# Tuning a nanobody against a Cytophagales response regulator receiver protein

The target was a response regulator receiver protein from Cytophagales, and its sequence may cover just one domain.

Target sequence: MATPSLNTPQSLATFVCLVDDTADYRSLVELIFKGYLPGCSLRSFENGQAFLNTLQQLSEKPNLVLLDQHMPGLSGYQTLVALKQQAQYRFIPIVMMSADASHSEISSFYGAGAATFLPKPMDFNTLTETLLTACQYASKLA

The site combined strand residues, including V95 and T116 to L118, with helical surfaces around H103 to Y110 and T126 to K140. All structures and outcomes below were predicted by computer, and none came from an experiment.

Starting nanobody: QVQLVESGGGLVQPGRSLRLSCAASGYFFRYMQMAWYRQAPGKQRELVASIDSEGGTKYADSVKGRFTISRDNGKNTVYLQMNSLKPEDTAVYYCNVLLQSYWGQGTQVTVSS

The predicted pose of the binder on its target:
């Protein structure tokens, strides 16, 4: 058997982080990434603090963060603000996810620098199409 | 939901230009990141260009240098200037707030000799 050559260019994979405290939702999004989005990698986190702690240790920053608003402890909004206050992270696009956002909440997401927001829930086909578009956006359209 | 109306499509010869317009209704237009998408028959809808609230733009590689996205916040309108059109640009073009799942009827662009 010829020695396999693993030529995996590090800079070609689009890296997305999902921060959402709902295990079933994280599993659904992971399934979509594995089955439908081969050009993107996903790493999921169950809360904002776990995400922020891990982010400090990553050698490669995410190209996009999907961030749930309603989480115990550090909320999505608080996580968004923390990221945007740090120069090394403030240009990472953040997509807020929310089920019941009021007009004032949506205004505060944009005011704090969110790229957009996604309503929850979404049916499977709509979510898959949305995540494909998110990957295209995150893949550094310059 | 934001209501979006696309216009400006048509049938043109290769190498010609078209300008698409997107009239949006919505309370937060000036703060929103807006985007143009296209869908050719039998293909998935793809992102073509985006423009953020501060005017920063991104483009798909297939259109970079030929297409220009712009916005007029006073008119709640987004534009796509399409130059040097090619047959592979044939599609229905849609505008939307970035990543939102609601779509208008779009506007047909057909590039053929």
């Amino acid at each position: 058997m010829a020695t396999p050559s693993l030529n995996t260019p590090q800079s070609l994979a689009t890296f997305v982080c999902l921060v959402d405290d709902t295990a079933d939702y994280r599993s659904l999004v992971e399934l979509i990434f594995k089955g439908y989005l081969p050009g993107c990698s996903l790493r999921s986190f169950e809360n904002g603090q776990a995400f922020l702690n891990t982010l400090q240790q990553l050698s490669e920053k995410p190209n996009l963060v999907l961030l749930d608003q309603h989480m115990p402890g550090l909320s999505g909004y608080q996580t968004l603000v923390a990221l945007k206050q740090q120069a090394q992270y403030r240009f990472i696009p953040i997509v807020m996810m929310s089920a019941d956002a009021s007009h004032s909440e949506i205004s505060s997401f944009y005011g704090a620098g969110a790229a957009t927001f996604l309503p929850k829930p979404m049916d499977f086909n709509t979510l898959t199409e949305t995540l494909l578009t998110a990957c295209q956006y995150a893949s550094k359209l310059a | 939901q934001v209501q979006l109306v696309e216009s400006g499509g048509g049938l043109v010869q290769p190498g010609r230009s078209l300008r698409l317009s997107c009239a949006a209704s919505g309370y937060f237009f000036r703060y929103m990141q807006m985007a143009w998408y296209r869908q050719a028959p039998g293909k998935q809808r793809e992102l073509v260009a985006s423009i953020d609230s501060e005017g920063g733009t991104k483009y798909a590689d297939s259109v970079k240098g030929r297409f220009t996205i712009s916005r007029d916040n006073g008119k709640n309108t987004v534009y796509l200037q399409m130059n040097s059109l090619k047959p592979e640009d044939t599609a229905v073009y849609y505008c939307n707030v970035l990543l939102q799942s609601y779509w208008g009827q779009g506007t047909q662009v057909t590039v053929s000799s």

Numbering is sequential along each chain, with no antibody scheme, and residues below belong to the nanobody unless marked as the target's. At the start, CDR1 lay against target H103, S107 and Y110, CDR3 reached the strands, and Q33, L47, K58 and L98 gathered around target Y137. Each variant was made from the running best, initially this sequence.

## 1. Y59T and S101W

With Y59T and S101W, predicted binding was essentially unchanged. In CDR3, S101 had only grazed the target, whereas tryptophan rested against target P119, M122 and T126. Position 59 in CDR2 traded a faint contact with target A142 for one with target L141. The added contact brought no net benefit, and neither replacement was kept.

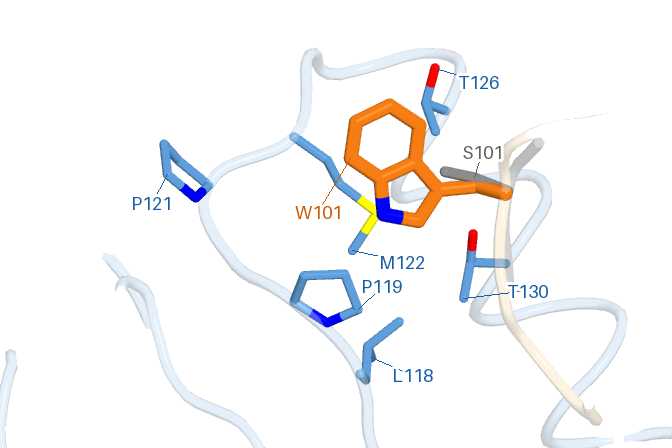
S101W near target P119, M122 and T126, with the old side chain in gray, the new one in orange and target residues in blue. Each close-up shows one of several predicted models, with close polar atoms joined by dashes; the text goes by what most predictions agree on, which may be fewer bonds.

## 2. F28Y

F28Y in CDR1 left the modelled interaction about as strong as before. The ring stayed against target H103 and S107, while tyrosine added hydrogen bonding to that histidine and its backbone. Q100 also gained a hydrogen bond to target T116. Such bonds must displace bonds to water, which may explain the lack of a net gain.

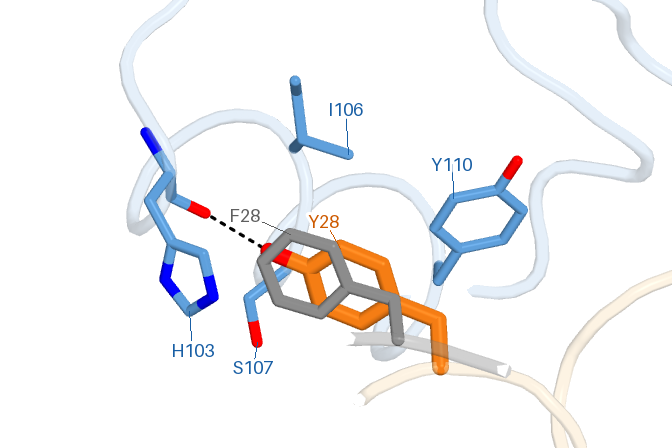
F28Y beside target H103 and S107.

## 3. Y59H

Y59H made no appreciable difference to predicted binding. Tyrosine had brushed target A142, and histidine only skimmed target K140 and L141, suggesting that this side chain contributed little.

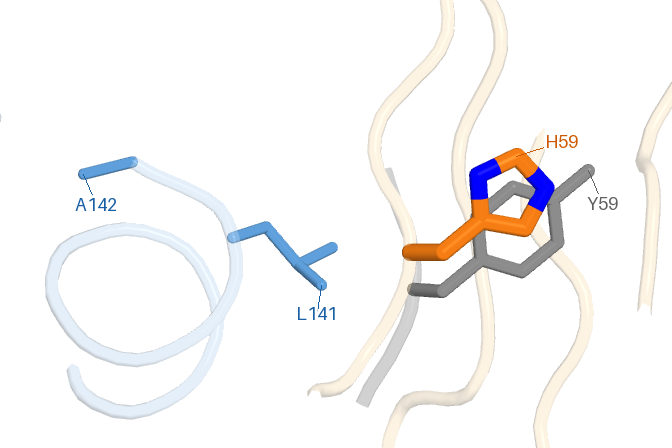
Y59H with target L141 and A142.

## 4. L99V

L99V in CDR3 was predicted to weaken binding greatly. Leucine had nestled among target V95, T116, T133 and A134, a largely nonpolar patch between strands and helix. The variant could not be placed reliably, so its contacts were unknown. Valine is also hydrophobic, but it is shorter and probably could not fill that space.

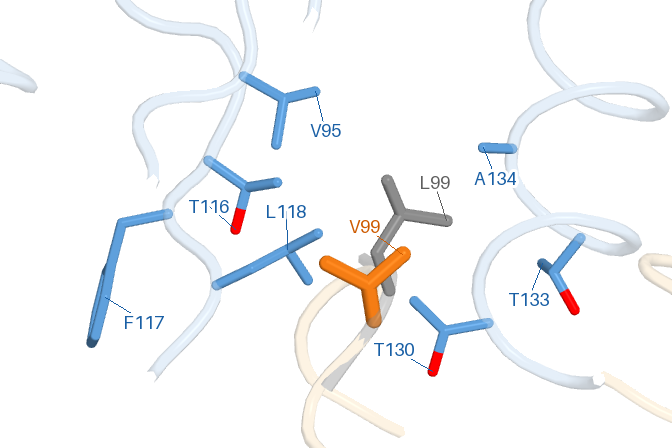
L99V overlaid on the earlier pose, among target V95, T116, T133 and A134.

## 5. Y31F and L98E

Pairing Y31F with L98E sharply reduced predicted binding. Y31 had leaned on target Y110, while L98 had contacted target T116 and Y137, with a backbone hydrogen bond to the threonine. No dependable complex emerged. Putting a charge in leucine's place was a plausible cause, but its effect could not be separated from losing the Y31 hydroxyl.

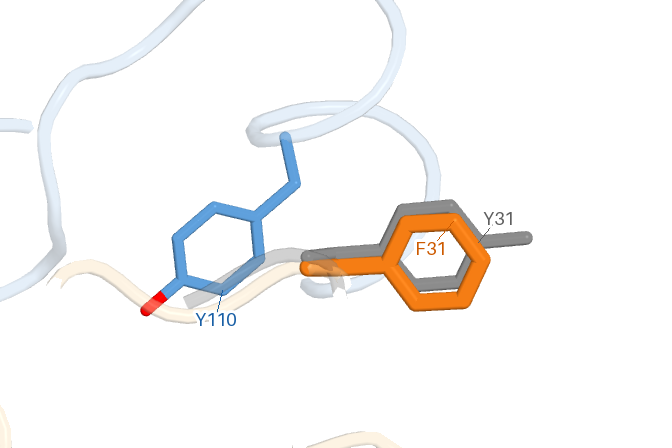
Y31F overlaid on the earlier pose, next to target Y110.

## 6. L99K

The modelled interaction got much weaker with L99K. Where leucine had fitted against target V95, T116, T133 and A134, lysine yielded no trustworthy arrangement. It has the length that valine lacks, but burying its charged tip there would probably be costly.

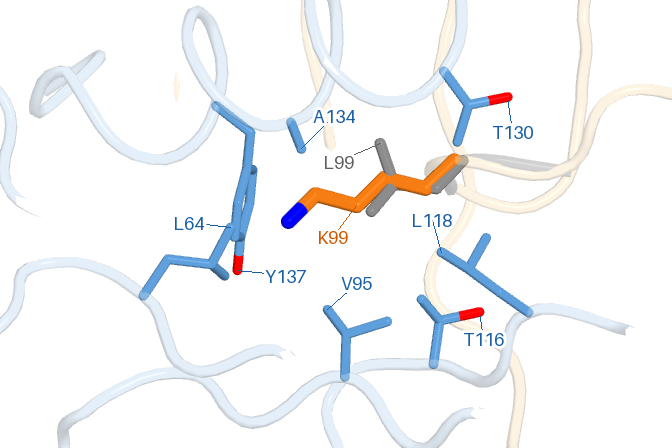
L99K superimposed on the earlier pose, near target L64, V95 and A134.

## 7. S50G

Predicted binding was reduced by S50G in CDR2. Serine had made only glancing contact with target Y137, and the variant's placement was uncertain. So slight a contact did not explain the loss, although glycine may have loosened the local backbone.

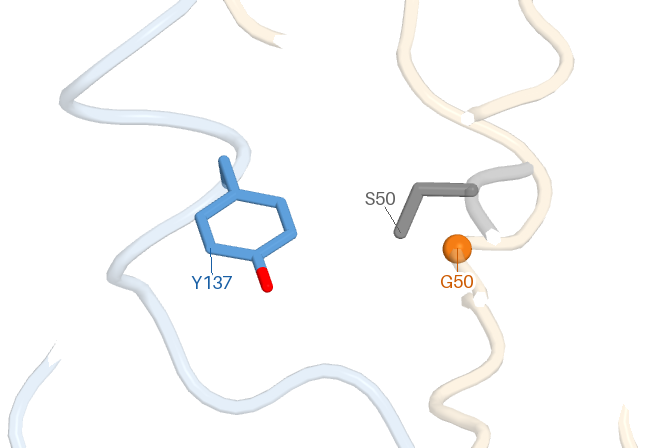
S50G near target Y137.

## 8. Q100N

Q100N in CDR3 was predicted to weaken binding substantially. Glutamine had formed a hydrogen bond with the backbone of target F117, and the variant had no reliable binding geometry. Asparagine carries the same amide on a shorter arm, so it may have fallen short of the strand while offering nothing in compensation.

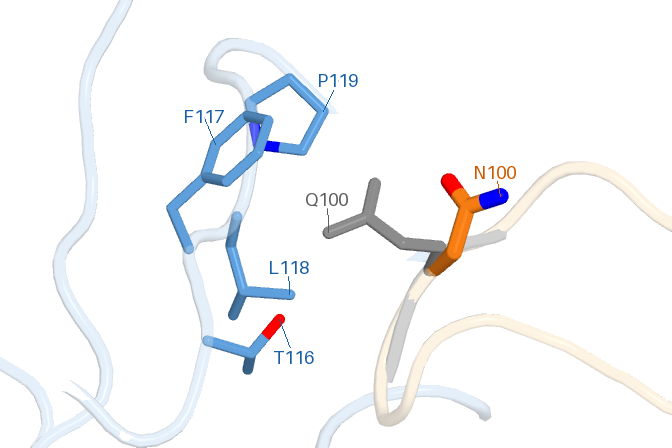
Q100N overlaid on the earlier pose, along target T116, F117 and L118.

## 9. V97F

After V97F in CDR3, predicted binding was greatly reduced. Valine had lain just within reach of target Y110 and T116, and no convincing complex was obtained with phenylalanine. Light contact need not mean spare room: the ring may have crowded the interface or disturbed the loop.

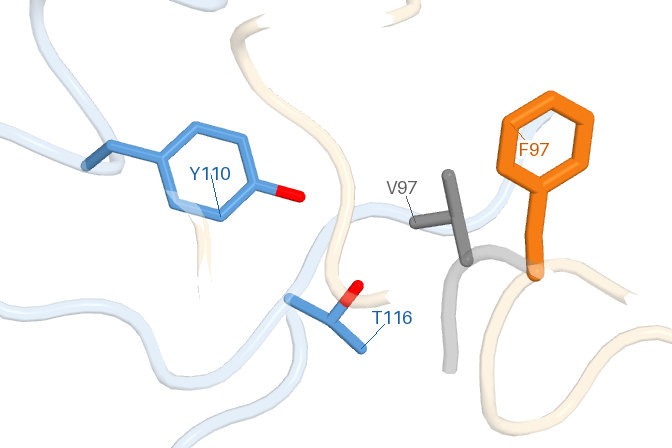
V97F with target Y110 and T116.

## 10. L98V and S101I

Together, L98V and S101I weakened the modelled interaction. V98 still touched target Y137 but lost the packing and backbone hydrogen bond with target T116. I101 settled against target E129 and T133, where serine had made little contact of any kind.

The nanobody also shifted. Y27 reached target H103 and L99 reached target Y137, while framework residues Y37 and L47 lost their packing against target T133 and Y137, respectively. The new contacts apparently did not repay the losses, though neither replacement could be blamed alone.

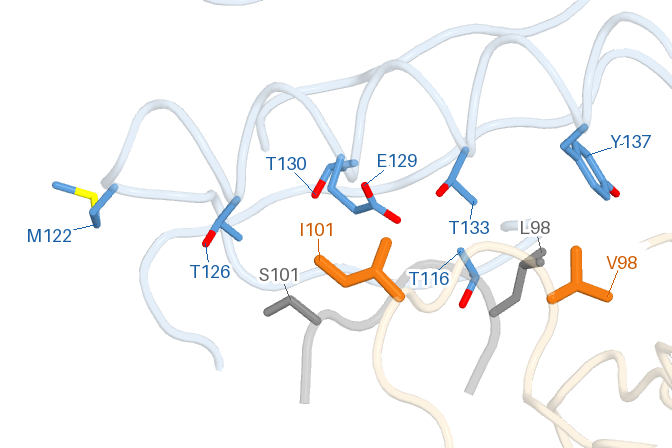
L98V and S101I among target T116, E129, T133 and Y137.

## 11. V97P

Predicted binding held about level with V97P. Valine's marginal contacts with target Y110 and T116 gave way to no persistent contact at all. Alongside V97F, this suggested that position 97 needed to stay compact more than it needed to touch the target. The starting sequence remained the running best.

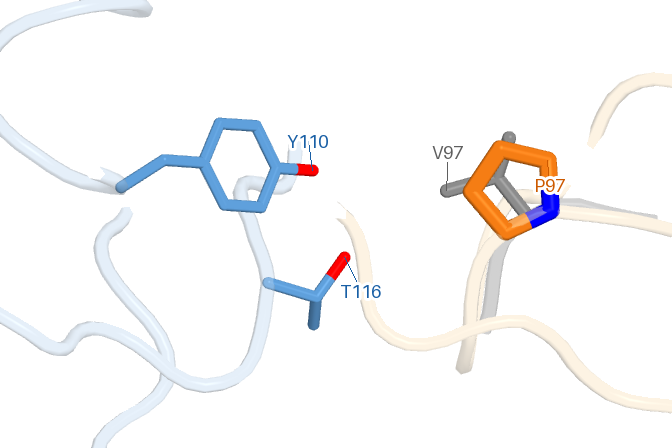
V97P near target Y110 and T116.

## 12. F28L

F28L was predicted to strengthen binding, and this variant became the running best. Phenylalanine had contacted target H103 and S107, while leucine retained only the latter. The contacts did not explain the gain, though a smaller, nonaromatic side chain may have sat more comfortably against the helix.

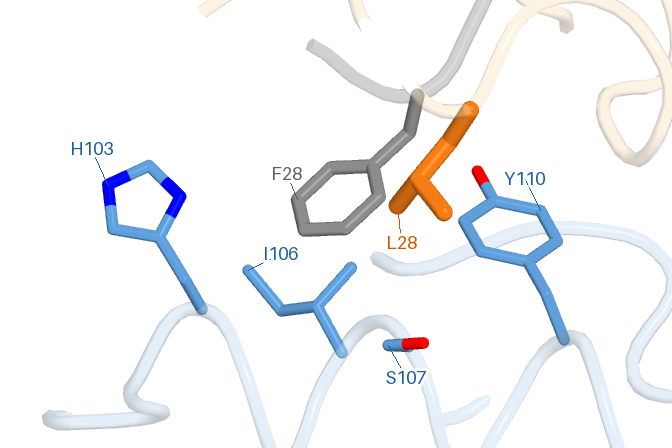
F28L beside target H103, S107 and Y110.

## 13. Q33I and L98H

The combination of Q33I and L98H made the modelled interaction far weaker. Q33 in CDR1 had lain against target Y137 and hydrogen-bonded to it. L98 had touched the same ring and bonded through its backbone to target T116. The variant's contacts could not be established. Losing glutamine's reach, making position 98 more polar, or both could have been responsible.

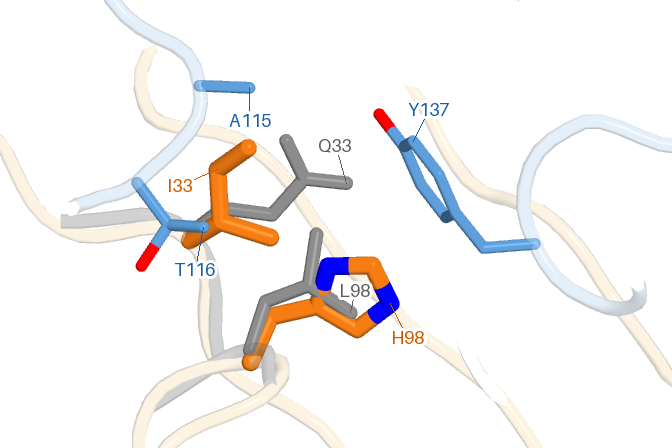
Q33I and L98H overlaid on the earlier pose, with target A115, T116 and Y137.

## 14. Q33W and L98F

The combination of Q33W and L98F improved predicted binding, and both joined F28L in the running best. W33 gave up the hydrogen bond to target Y137 but stayed against its ring, spread onto target P93 and A115, and formed a main-chain hydrogen bond with that alanine's backbone. F98 preserved leucine's contacts and extended to target L64.

Elsewhere, Y27 gained a hydrogen bond to target S107, and framework R45 formed a salt bridge with target E129. The larger aromatic side chains probably covered this hydrophobic surface more fully, but the credit belonged to the pair.

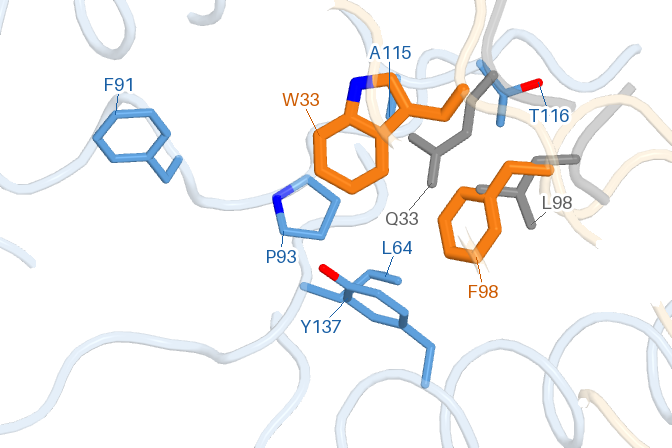
Q33W and L98F among target L64, P93, A115 and Y137.

## 15. Q100Y

With Q100Y, the modelled interaction got stronger, and the replacement was carried forward. In the running best, glutamine had hydrogen-bonded to target Y110, T116 and the F117 backbone. Tyrosine instead lay against target T116 and L118. In the framework, Q44 picked up contact with target L132, and W103 both touched and hydrogen-bonded to target E129.

Glutamine's hydrogen bonds were therefore replaceable. A broad ring across the strand probably supplied compensation that the short asparagine could not.

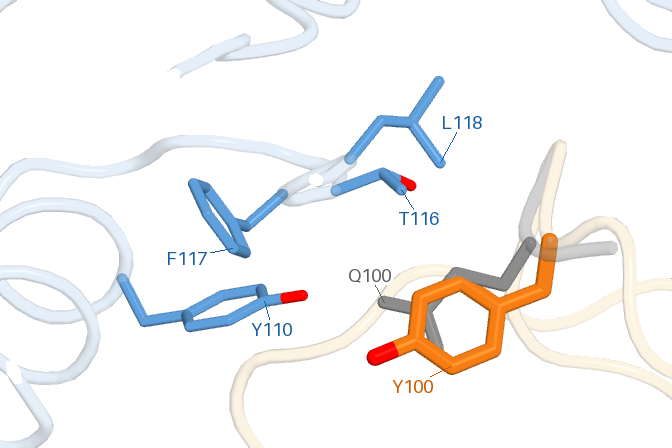
Q100Y with target Y110, T116, F117 and L118.

## 16. S101L

S101L reduced predicted binding and was dropped. Serine had lightly brushed target T126 and T130, whereas leucine pressed against target P119 and T126. L47 gained contact with target T133, but packing was lost between W33 and target Y137, L47 and target Q136, and L99 and target V95. Extra contact at the edge seemed to come at the expense of the central fit.

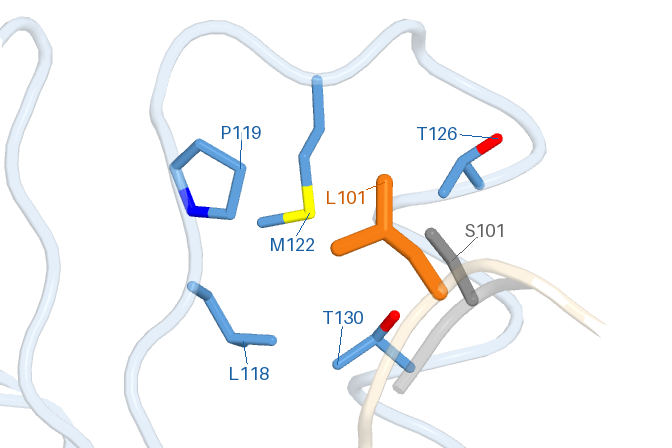
S101L near target P119, T126 and T130.

## 17. L99M

Predicted binding was effectively unchanged by L99M, so the running best kept leucine. Methionine maintained the contacts with target V95, T133 and A134 and added target T130, while Y27 lost its hydrogen bond to target S107. Unlike valine or lysine, methionine is both long and nonpolar, which likely explained why it was tolerated.

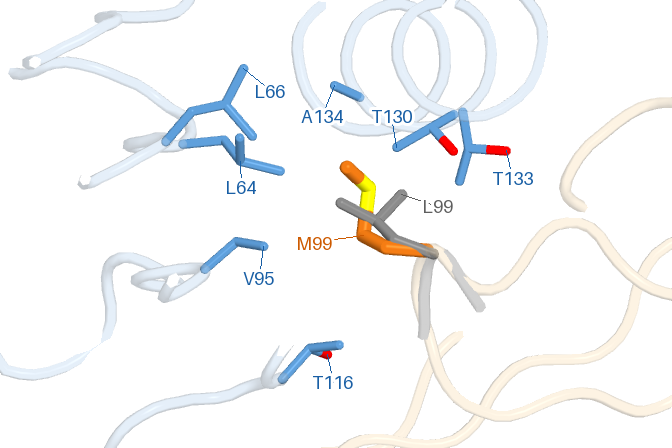
L99M among target V95, T130, T133 and A134.

## 18. F98R

F98R was predicted to weaken binding severely and was not kept. Phenylalanine had sat against target L64, P93 and Y137, with its backbone bonded to target T116. The arginine variant could not be positioned with confidence. This single replacement suggested that the hydrophobic patch was a poor home for a charge, as the pair containing L98E had hinted.

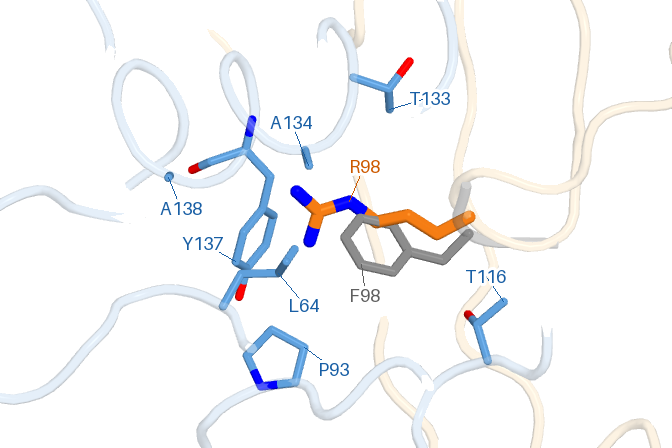
F98R superimposed on the earlier pose, near target L64, P93 and Y137.

## The resulting design and what the target wants

The best design overall carried F28L, Q33W, L98F and Q100Y. Its predicted binding was greatly improved over the start, and its interface was modelled with confidence.

Final sequence: QVQLVESGGGLVQPGRSLRLSCAASGYLFRYMWMAWYRQAPGKQRELVASIDSEGGTKYADSVKGRFTISRDNGKNTVYLQMNSLKPEDTAVYYCNVFLYSYWGQGTQVTVSS

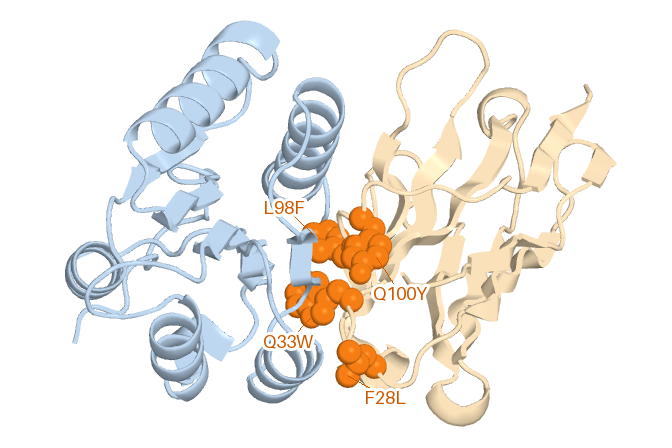
The whole final complex, with the target in pale blue, the nanobody in pale orange and side chains that differ from the start as orange spheres.

The predictions favored a hydrophobic and aromatic center built from positions 33, 98, 99 and 100. W33 and F98, introduced together, covered target L64, P93, A115 and Y137, with backbone hydrogen bonds to target A115 and T116. Position 99 called for a nonpolar side chain with enough reach for target V95 and A134, either leucine or methionine. Tyrosine did best at 100, against target T116 and L118.

Around that center, leucine was favored over either aromatic residue at 28, and it finished beside Y31 and M32 on target Y110. L47 and K58 flanked target Y137, while R45 and E54 formed salt bridges with target E129 and R90, respectively. These last four positions were never varied, so their importance remained untested.

The predictions argued against charge at 98 or 99, shortening at 99 or 100, a bulky ring at 97 and glycine at 50. Variants with larger hydrophobic residues at 101 were neutral at best. Added contacts at the rim did not reliably improve predicted binding, so the modelled results favored preserving the central fit first.